Side-chain edits in a minibinder against a Ralstonia DUF433 protein

The target is a DUF433 domain-containing protein from Ralstonia.

Target sequence: MLTVGKAVSAAEVAFMANLSDKEINRMVDEDVLPSALVVRDHGRRFAPLAAPFATFYFRSSEELTRAARVRVIATLTERLLDRPDRDAFLFLRSRVTKAKFDWSVSYSDVTVFLATYVREAAERAARVDQAARHIVEDPEILGGTPCFKGTRVPIANVLAALDAGMSVVELQASYPFLTQALLNDATVYAKARPRVGRPRRIAETLPGAQLVRSKVVRPARENA

Starting binder sequence: QKKIKKYAKYLEYKLYKLKDGSYLNHFKVHYINEYGKDKTWYVLIFPKEKLEYITILGKRFDLQ

Backbone model:
């Protein structure tokens, strides 16, 4: 049984599957996933294993009927749920590709192999896990806004500055802790775990902060 | 049509003093994107001391 604390959002599944959020939502609406992979509590949450099954479902649609694809997913799910190590599979832990497990399904004259989809999804899941080690959502820090660990610097602000054309060197002048690796982590994290809803106002994130100055600042005049 | 170089027009700057004596600099950056459209984004910086300036999109802004 999948627990809520270890289930992931549709956006994280989409990242691991290298699919769109719309594709993940459509797969769920089409009742493709076994119930063991879905948690319906305060929104749609999934076992990470849903990711390689989603990739298989959409990328094999020209070769296999919907019913065949659903059967393959169900067969593999039933096969793994009897194992004592099933959590490694459900959560795409790094050892999942090394386990003695048959990722193929055969019927009639057709054999379908999912091992490549599982390996690719597990690699992307590991990238999310890596990013999550350096980015924290602490309720005591800006109301849980994702920040670089050990700082109060939101990842969204740094990523927006890069998108606006600031260089890494320019950012390092203000944020000396930044490395390319941390920026890669922030990018992965933002894609896999996007913020939903309106941006929070300062009063909502920093109780007790006193406004000291408020002004419009224009570019310094360049006197040659 | 053709892209232009992004540039910052001005900042809405707010400086907060936090309980621990450090500062939050909150900037709402007003800029022109590569298509000539007005856009905004936010920059937050938490220094122990007040910032004297910030450089955004190649332009210096004096905060003092």
């Amino acid at each position: 049984m999948l627990t809520v604390g270890k289930a992931v959002s549709a956006a994280e599944v989409a990242f691991m599957a290298n699919l769109s959020d719309k594709e993940i939502n459509r797969m769920v609406d089409e009742d493709v996933l076994p119930s063991a992979l879905v948690v319906r509590d305060h929104g749609r949450r999934f076992a990470p294993l849903a990711a390689p099954f989603a990739t298989f479902y959409f990328r094999s649609s020209e070769e296999l009927t919907r019913a065949a694809r659903v059967r393959v997913i169900a067969t593999l799910t039933e096969r793994l749920l009897d194992r004592p190590d099933r959590d490694a599979f459900l959560f795409l832990r790094s050892r999942v590709t090394k386990a003695k497990f048959d990722w193929s399904v055969s019927y009639s004259d057709v054999t379908v192999f999912l091992a490549t989809y599982v390996r690719e999804a597990a690699e992307r899941a590991a990238r999310v896990d890596q990013a999550a080690r350096h980015i924290v959502e602490d309720p005591e820090i800006l109301g849980g806004t994702p920040c670089f660990k050990g700082t109060r610097v939101p990842i969204a602000n740094v990523l927006a500055a890069l998108d606006a054309g600031m260089s890494v060197v320019e950012l390092q002048a203000s944020y000396p802790f930044l490395t390319q690796a941390l920026l890669n982590d922030a990018t992965v994290y933002a894609k896999a775990r996007p913020r939903v809803g309106r941006p929070r106002r300062i009063a909502e994130t920093l109780p007790g902060a006193q406004l000291v100055r408020s002004k419009v600042v224009r570019p310094a005049r360049e006197n040659a | 049509q053709k892209k232009i170089k992004k540039y910052a027009k001005y900042l809405e700057y707010k400086l907060y003093k936090l309980k621990d004596g450090s500062y939050l600099n909150h900037f709402k950056v007003h800029y022109i994107n590569e298509y000539g459209k007005d856009k905004t984004w936010y920059v937050l910086i938490f220094p122990k001391e007040k910032l004297e300036y910030i450089t955004i999109l190649g332009k210096r802004f004096d905060l003092q």

All structures and effects on binding described here are computed predictions, not laboratory measurements.

The first variant changes binder leucine 15 to lysine, in the first strand, and is predicted to bind about as well as the starting design. Either residue forms backbone hydrogen bonds with target Val212 and Arg213, although lysine keeps close packing only with Val212. Strand pairing depends on the main chain, which may explain the tolerance. The edit is not kept.

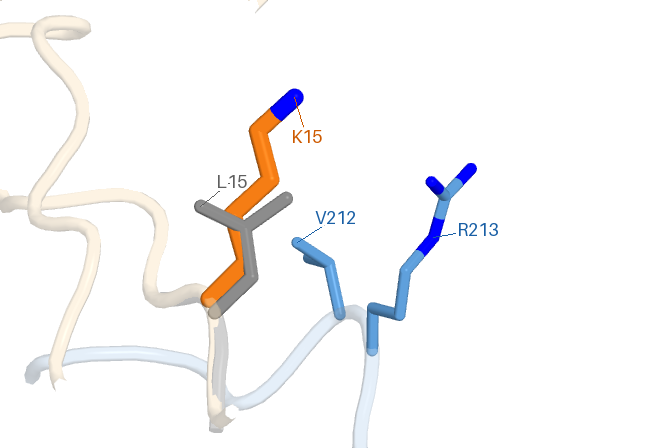
Leucine 15 to lysine, with the old side chain in gray, the new one in orange and target Val212 and Arg213 in blue. Throughout, dashed lines are the polar contacts of just the one model drawn; the text follows the consensus of the predictions, so the two can differ.

Changing leucine 44 to phenylalanine, in the binder's third strand, leaves predicted binding about the same. The ring preserves the contact with target Pro154 and the backbone hydrogen bond to Tyr175, and also reaches Asn157 and Ile202. There seems to be room for a larger hydrophobic group but no reward for it, so leucine stays.

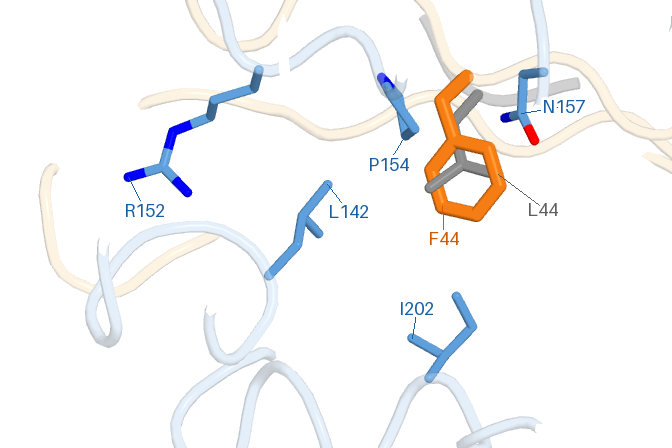
Leucine 44 to phenylalanine, with target Leu142, Arg152, Pro154, Asn157 and Ile202.

With leucine 24 to valine, in the second strand, the binder is predicted to bind much as before. Both side chains rest against target Leu206, so the shorter one appears sufficient. The starting design remains the best so far.

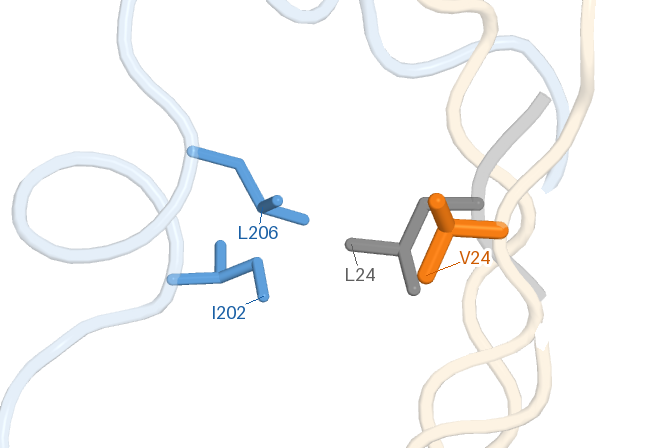
Leucine 24 to valine, near target Ile202 and Leu206.

Leucine 57 to valine, in a binder loop, makes little difference to predicted binding. In this design either residue only grazes target Met166, so shortening it probably costs little. Elsewhere, binder Leu63 loses its contact with target Val217. The edit is set aside.

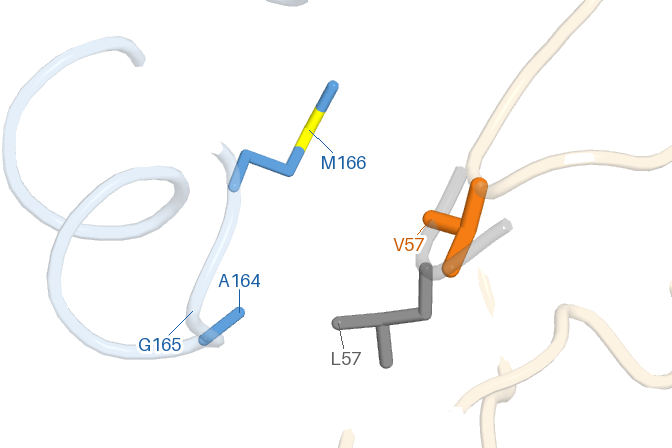
Leucine 57 to valine, beside target Ala164, Gly165 and Met166.

The variant with lysine 17 to isoleucine, in the first strand, is predicted to bind no better or worse. Backbone pairing with target Gln210 persists, and the branched side chain adds a nonpolar contact with target Val212, while binder Leu63 again parts from target Val217. Lysine is retained.

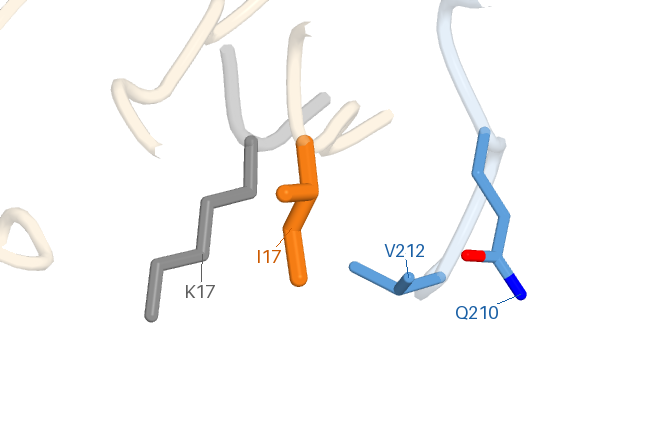
Lysine 17 to isoleucine, with target Gln210 and Val212.

The next variant combines lysine 6 to proline, in a loop, with tyrosine 42 to glutamate, in the third strand, and is predicted to bind better. Before and after, these positions only skim the target, near Ala164 and Asn157 respectively. The gains lie elsewhere: binder Tyr31 meets target Ala164, binder Ile45 meets target Ser174, and the backbone of binder Leu57 hydrogen bonds to target Glu170, though binder Phe46 leaves target Leu142. Proline restricts a loop's shape and glutamate replaces a bulky ring with a charge, so either might alter how the binder sits against the target's helices. Their contributions cannot be separated, and both carry forward in the best design so far.

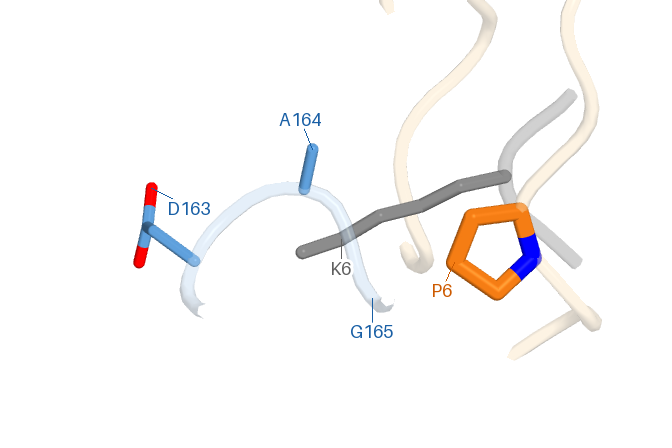
Lysine 6 to proline, near target Asp163, Ala164 and Gly165.

On that background, changing phenylalanine 46 to asparagine, in a loop, gives a binder predicted to bind worse. Asparagine stays against target Arg152 and even adds a hydrogen bond to it. However, the binder's backbone hydrogen bonds from Leu44 to target Tyr175 and from Leu57 to target Glu170 disappear, as does the contact of Ile45 with target Ser174. The aromatic ring may help seat this whole face in a way that a small polar group cannot. Phenylalanine stays.

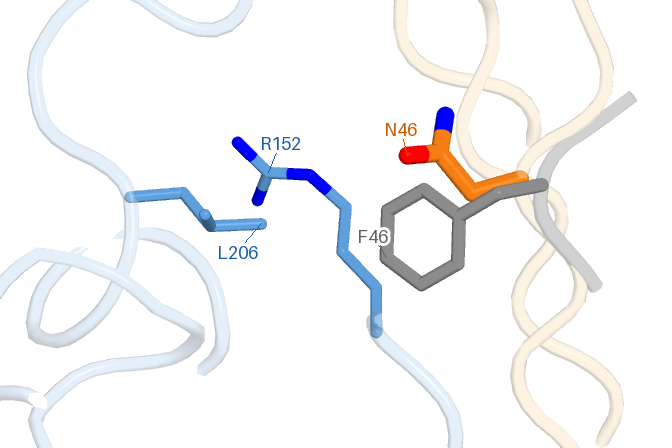
Phenylalanine 46 to asparagine, with target Arg152 and Leu206.

Lysine 59 to glutamine, in the fifth strand, yields a variant predicted to bind better than the best design so far. Lysine lies against target Pro219, whereas glutamine only brushes it, and binder Ile56 now reaches target Met166. Removing the charge or shortening the side chain may let the neighbouring segment settle, although the direct contact does not explain the gain. This edit is carried forward.

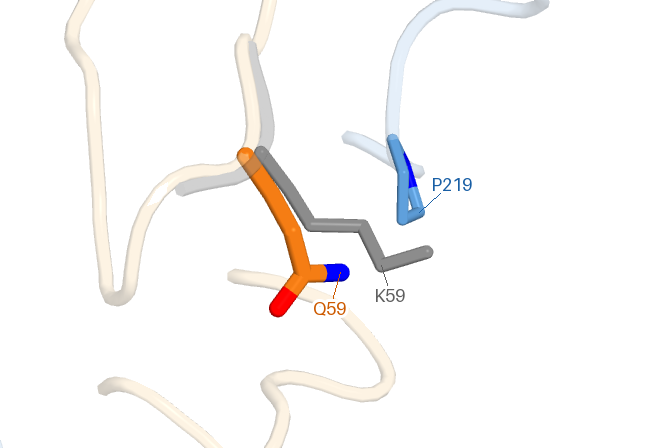
Lysine 59 to glutamine, beside target Pro219.

Predicted binding holds about steady when the first strand's leucine 18 is changed to valine. Leucine touches target Ala209, while valine has no lasting contact, and a salt bridge appears between binder Asp20 and target Arg152. The loss and gain may offset each other, or both may be minor. The edit is not kept.

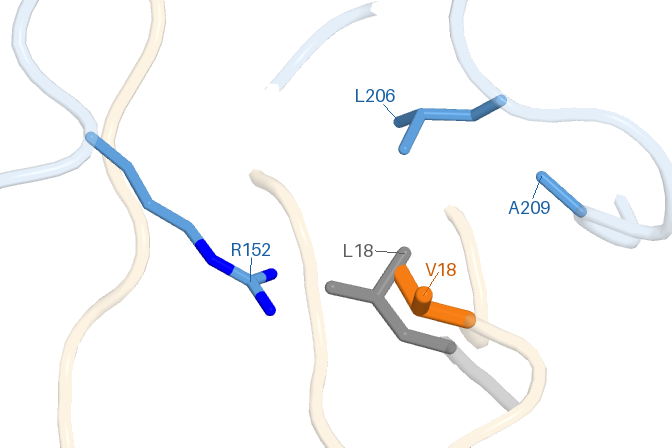
Leucine 18 to valine, with target Arg152, Leu206 and Ala209.

With leucine 57 to phenylalanine, the binder is predicted to bind far worse. In the best design so far, this loop leucine nestles against target Gly165 and Met166, its backbone hydrogen bonded to Glu170. Phenylalanine keeps the packing and extends to target Ala164, but loses that bond. Binder Tyr13 and Ile45 also lose touch with target Val217 and Ser174 respectively. A plausible reading is that the rigid ring displaces the loop and disturbs the wider fit. Leucine is retained.

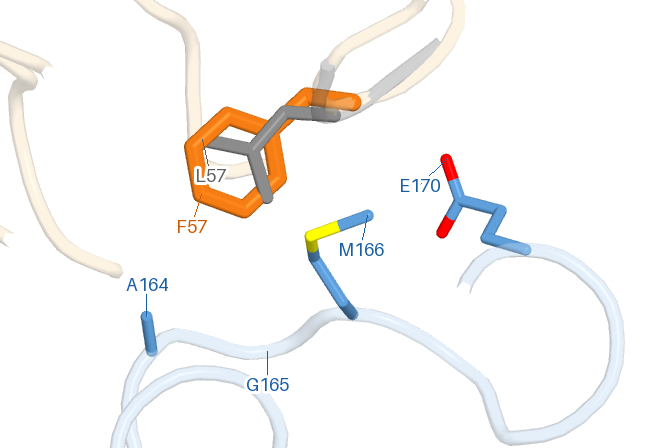
Leucine 57 to phenylalanine, with target Ala164, Gly165, Met166 and Glu170.

Pairing tyrosine 10 to tryptophan, in the first strand, with leucine 57 to valine produces a variant predicted to bind far worse. Tryptophan contacts target Val216 just as tyrosine does. Valine keeps target Met166 but loses Gly165 and the backbone bond to Glu170. Its binder neighbours follow: Ile56 leaves Met166, and Gly58 no longer bonds to Glu170. New hydrogen bonds to target Asn157 and a salt bridge to target Arg152 do not compensate. Valine is tolerated in the starting design, so leucine may matter only once this loop lies close to the target, but the tryptophan could also be responsible. Neither edit is kept.

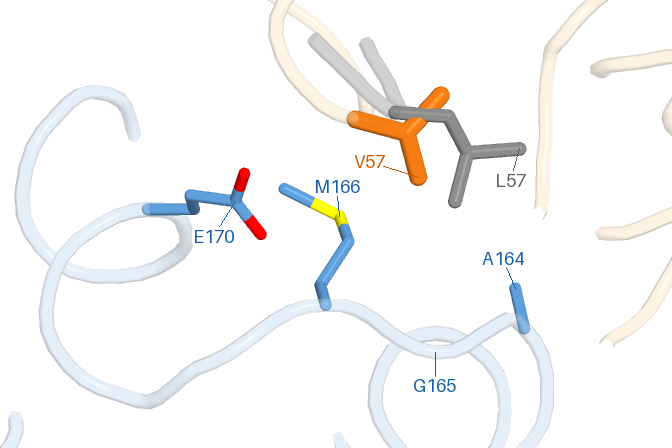
Leucine 57 to valine, with target Ala164, Gly165, Met166 and Glu170.

The variant carrying valine 43 to methionine, in the third strand, is predicted to bind better. Valine scarcely reaches target Tyr175, whereas methionine lies against it, and neighbouring binder Leu44 gains a contact with target Leu142. A long, flexible, sulfur-containing side chain suits an aromatic partner and probably fills space that valine leaves open. Methionine joins the best design so far.

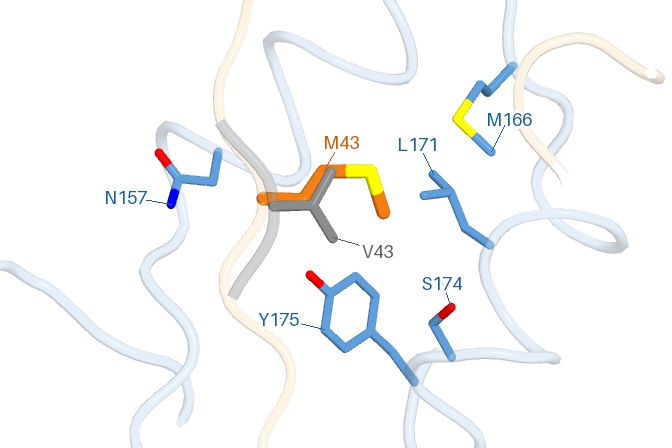
Valine 43 to methionine, among target Asn157, Met166, Leu171, Ser174 and Tyr175.

Changing binder leucine 18 to methionine leaves predicted binding essentially unchanged. Both residues make only glancing contact with target Arg152 and Ala209, and methionine also skims Leu206. Together with the valine result, this suggests a peripheral position, and leucine stays.

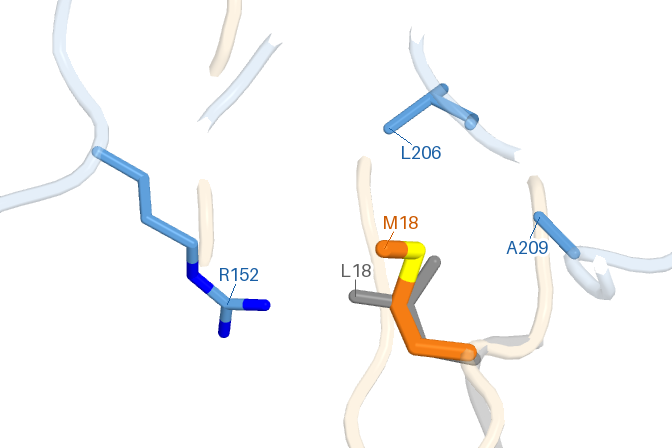
Leucine 18 to methionine, near target Arg152, Leu206 and Ala209.

With leucine 11 to valine, in the first strand, the binder is predicted to bind about equally well. Backbone pairing with target Val217 survives and is probably this position's main contribution. Binder Tyr13 and Leu63 lose contact with Val217, and binder Ile56 with target Met166, at no evident cost. The edit is not adopted.

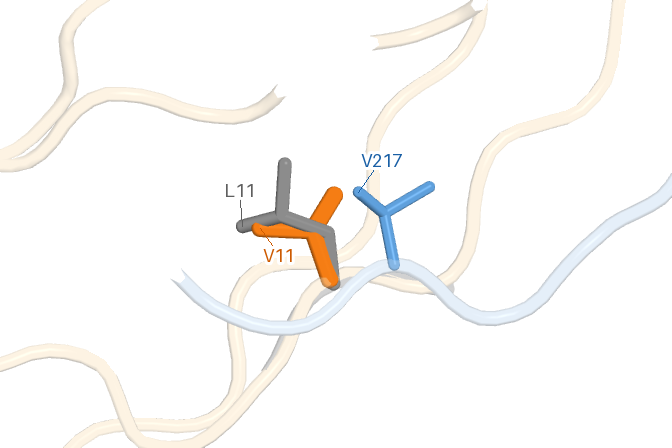
Leucine 11 to valine, beside target Val217.

Isoleucine 54 to serine, in the binder's fourth strand, has little effect on predicted binding. Isoleucine only brushes target Ser174 and serine makes no stable contact, so there seems to be little to lose. Binder Leu63 again moves off target Val217. Isoleucine is retained.

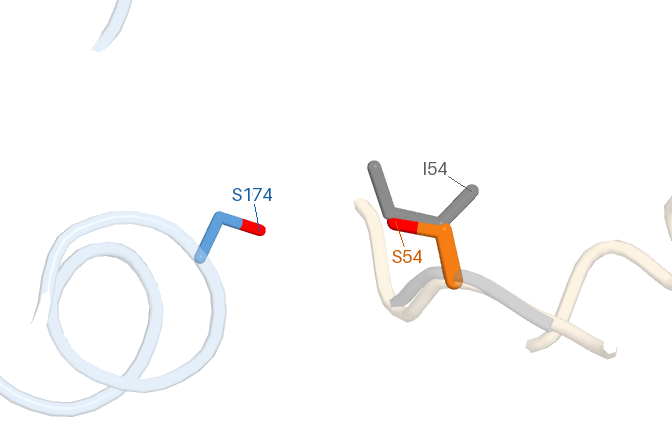
Isoleucine 54 to serine, near target Ser174.

The best design overall carries lysine 6 to proline, tyrosine 42 to glutamate, valine 43 to methionine and lysine 59 to glutamine. It is predicted to bind far better than the starting design, and its interface is modelled with confidence.

Final binder sequence: QKKIKPYAKYLEYKLYKLKDGSYLNHFKVHYINEYGKDKTWEMLIFPKEKLEYITILGQRFDLQ

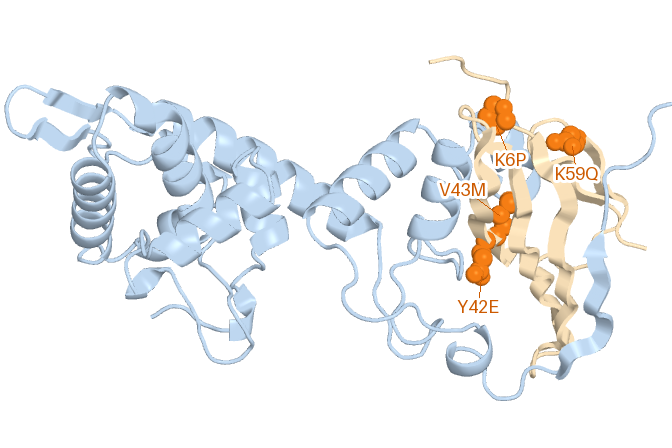
The final complex, with the target in pale blue, the binder in pale orange and side chains that differ from the start as orange spheres.

The predictions favor a binder that pairs a strand with the target's Gln210 to Val217 segment, through the backbones of binder positions 11, 15 and 17. Each tolerates the substitution tried there. Binder Tyr10, Tyr13, Tyr16 and Phe61 lay aromatic rings along and beside this segment, and Trp41 covers target Ala160, Ala161, Ala164 and Met166, though no variant tests these residues individually.

Side-chain choice appears to matter more around target Arg152 and from Gly165 to Tyr175. In the binder, the predictions favor methionine at 43 to reach target Tyr175, a hydrophobic leucine or phenylalanine at 44, and an aromatic ring at 46. They also favor leucine at 57 with its loop's backbone bonded to target Glu170, glutamine over lysine at 59, and Pro6 with Glu42, tested only as a pair. They argue against a small polar residue at 46, a bulky ring at 57 and, less certainly, valine at 57 once that loop is engaged. Added local contact is best avoided when it costs the backbone hydrogen bonds to target Glu170 or Tyr175.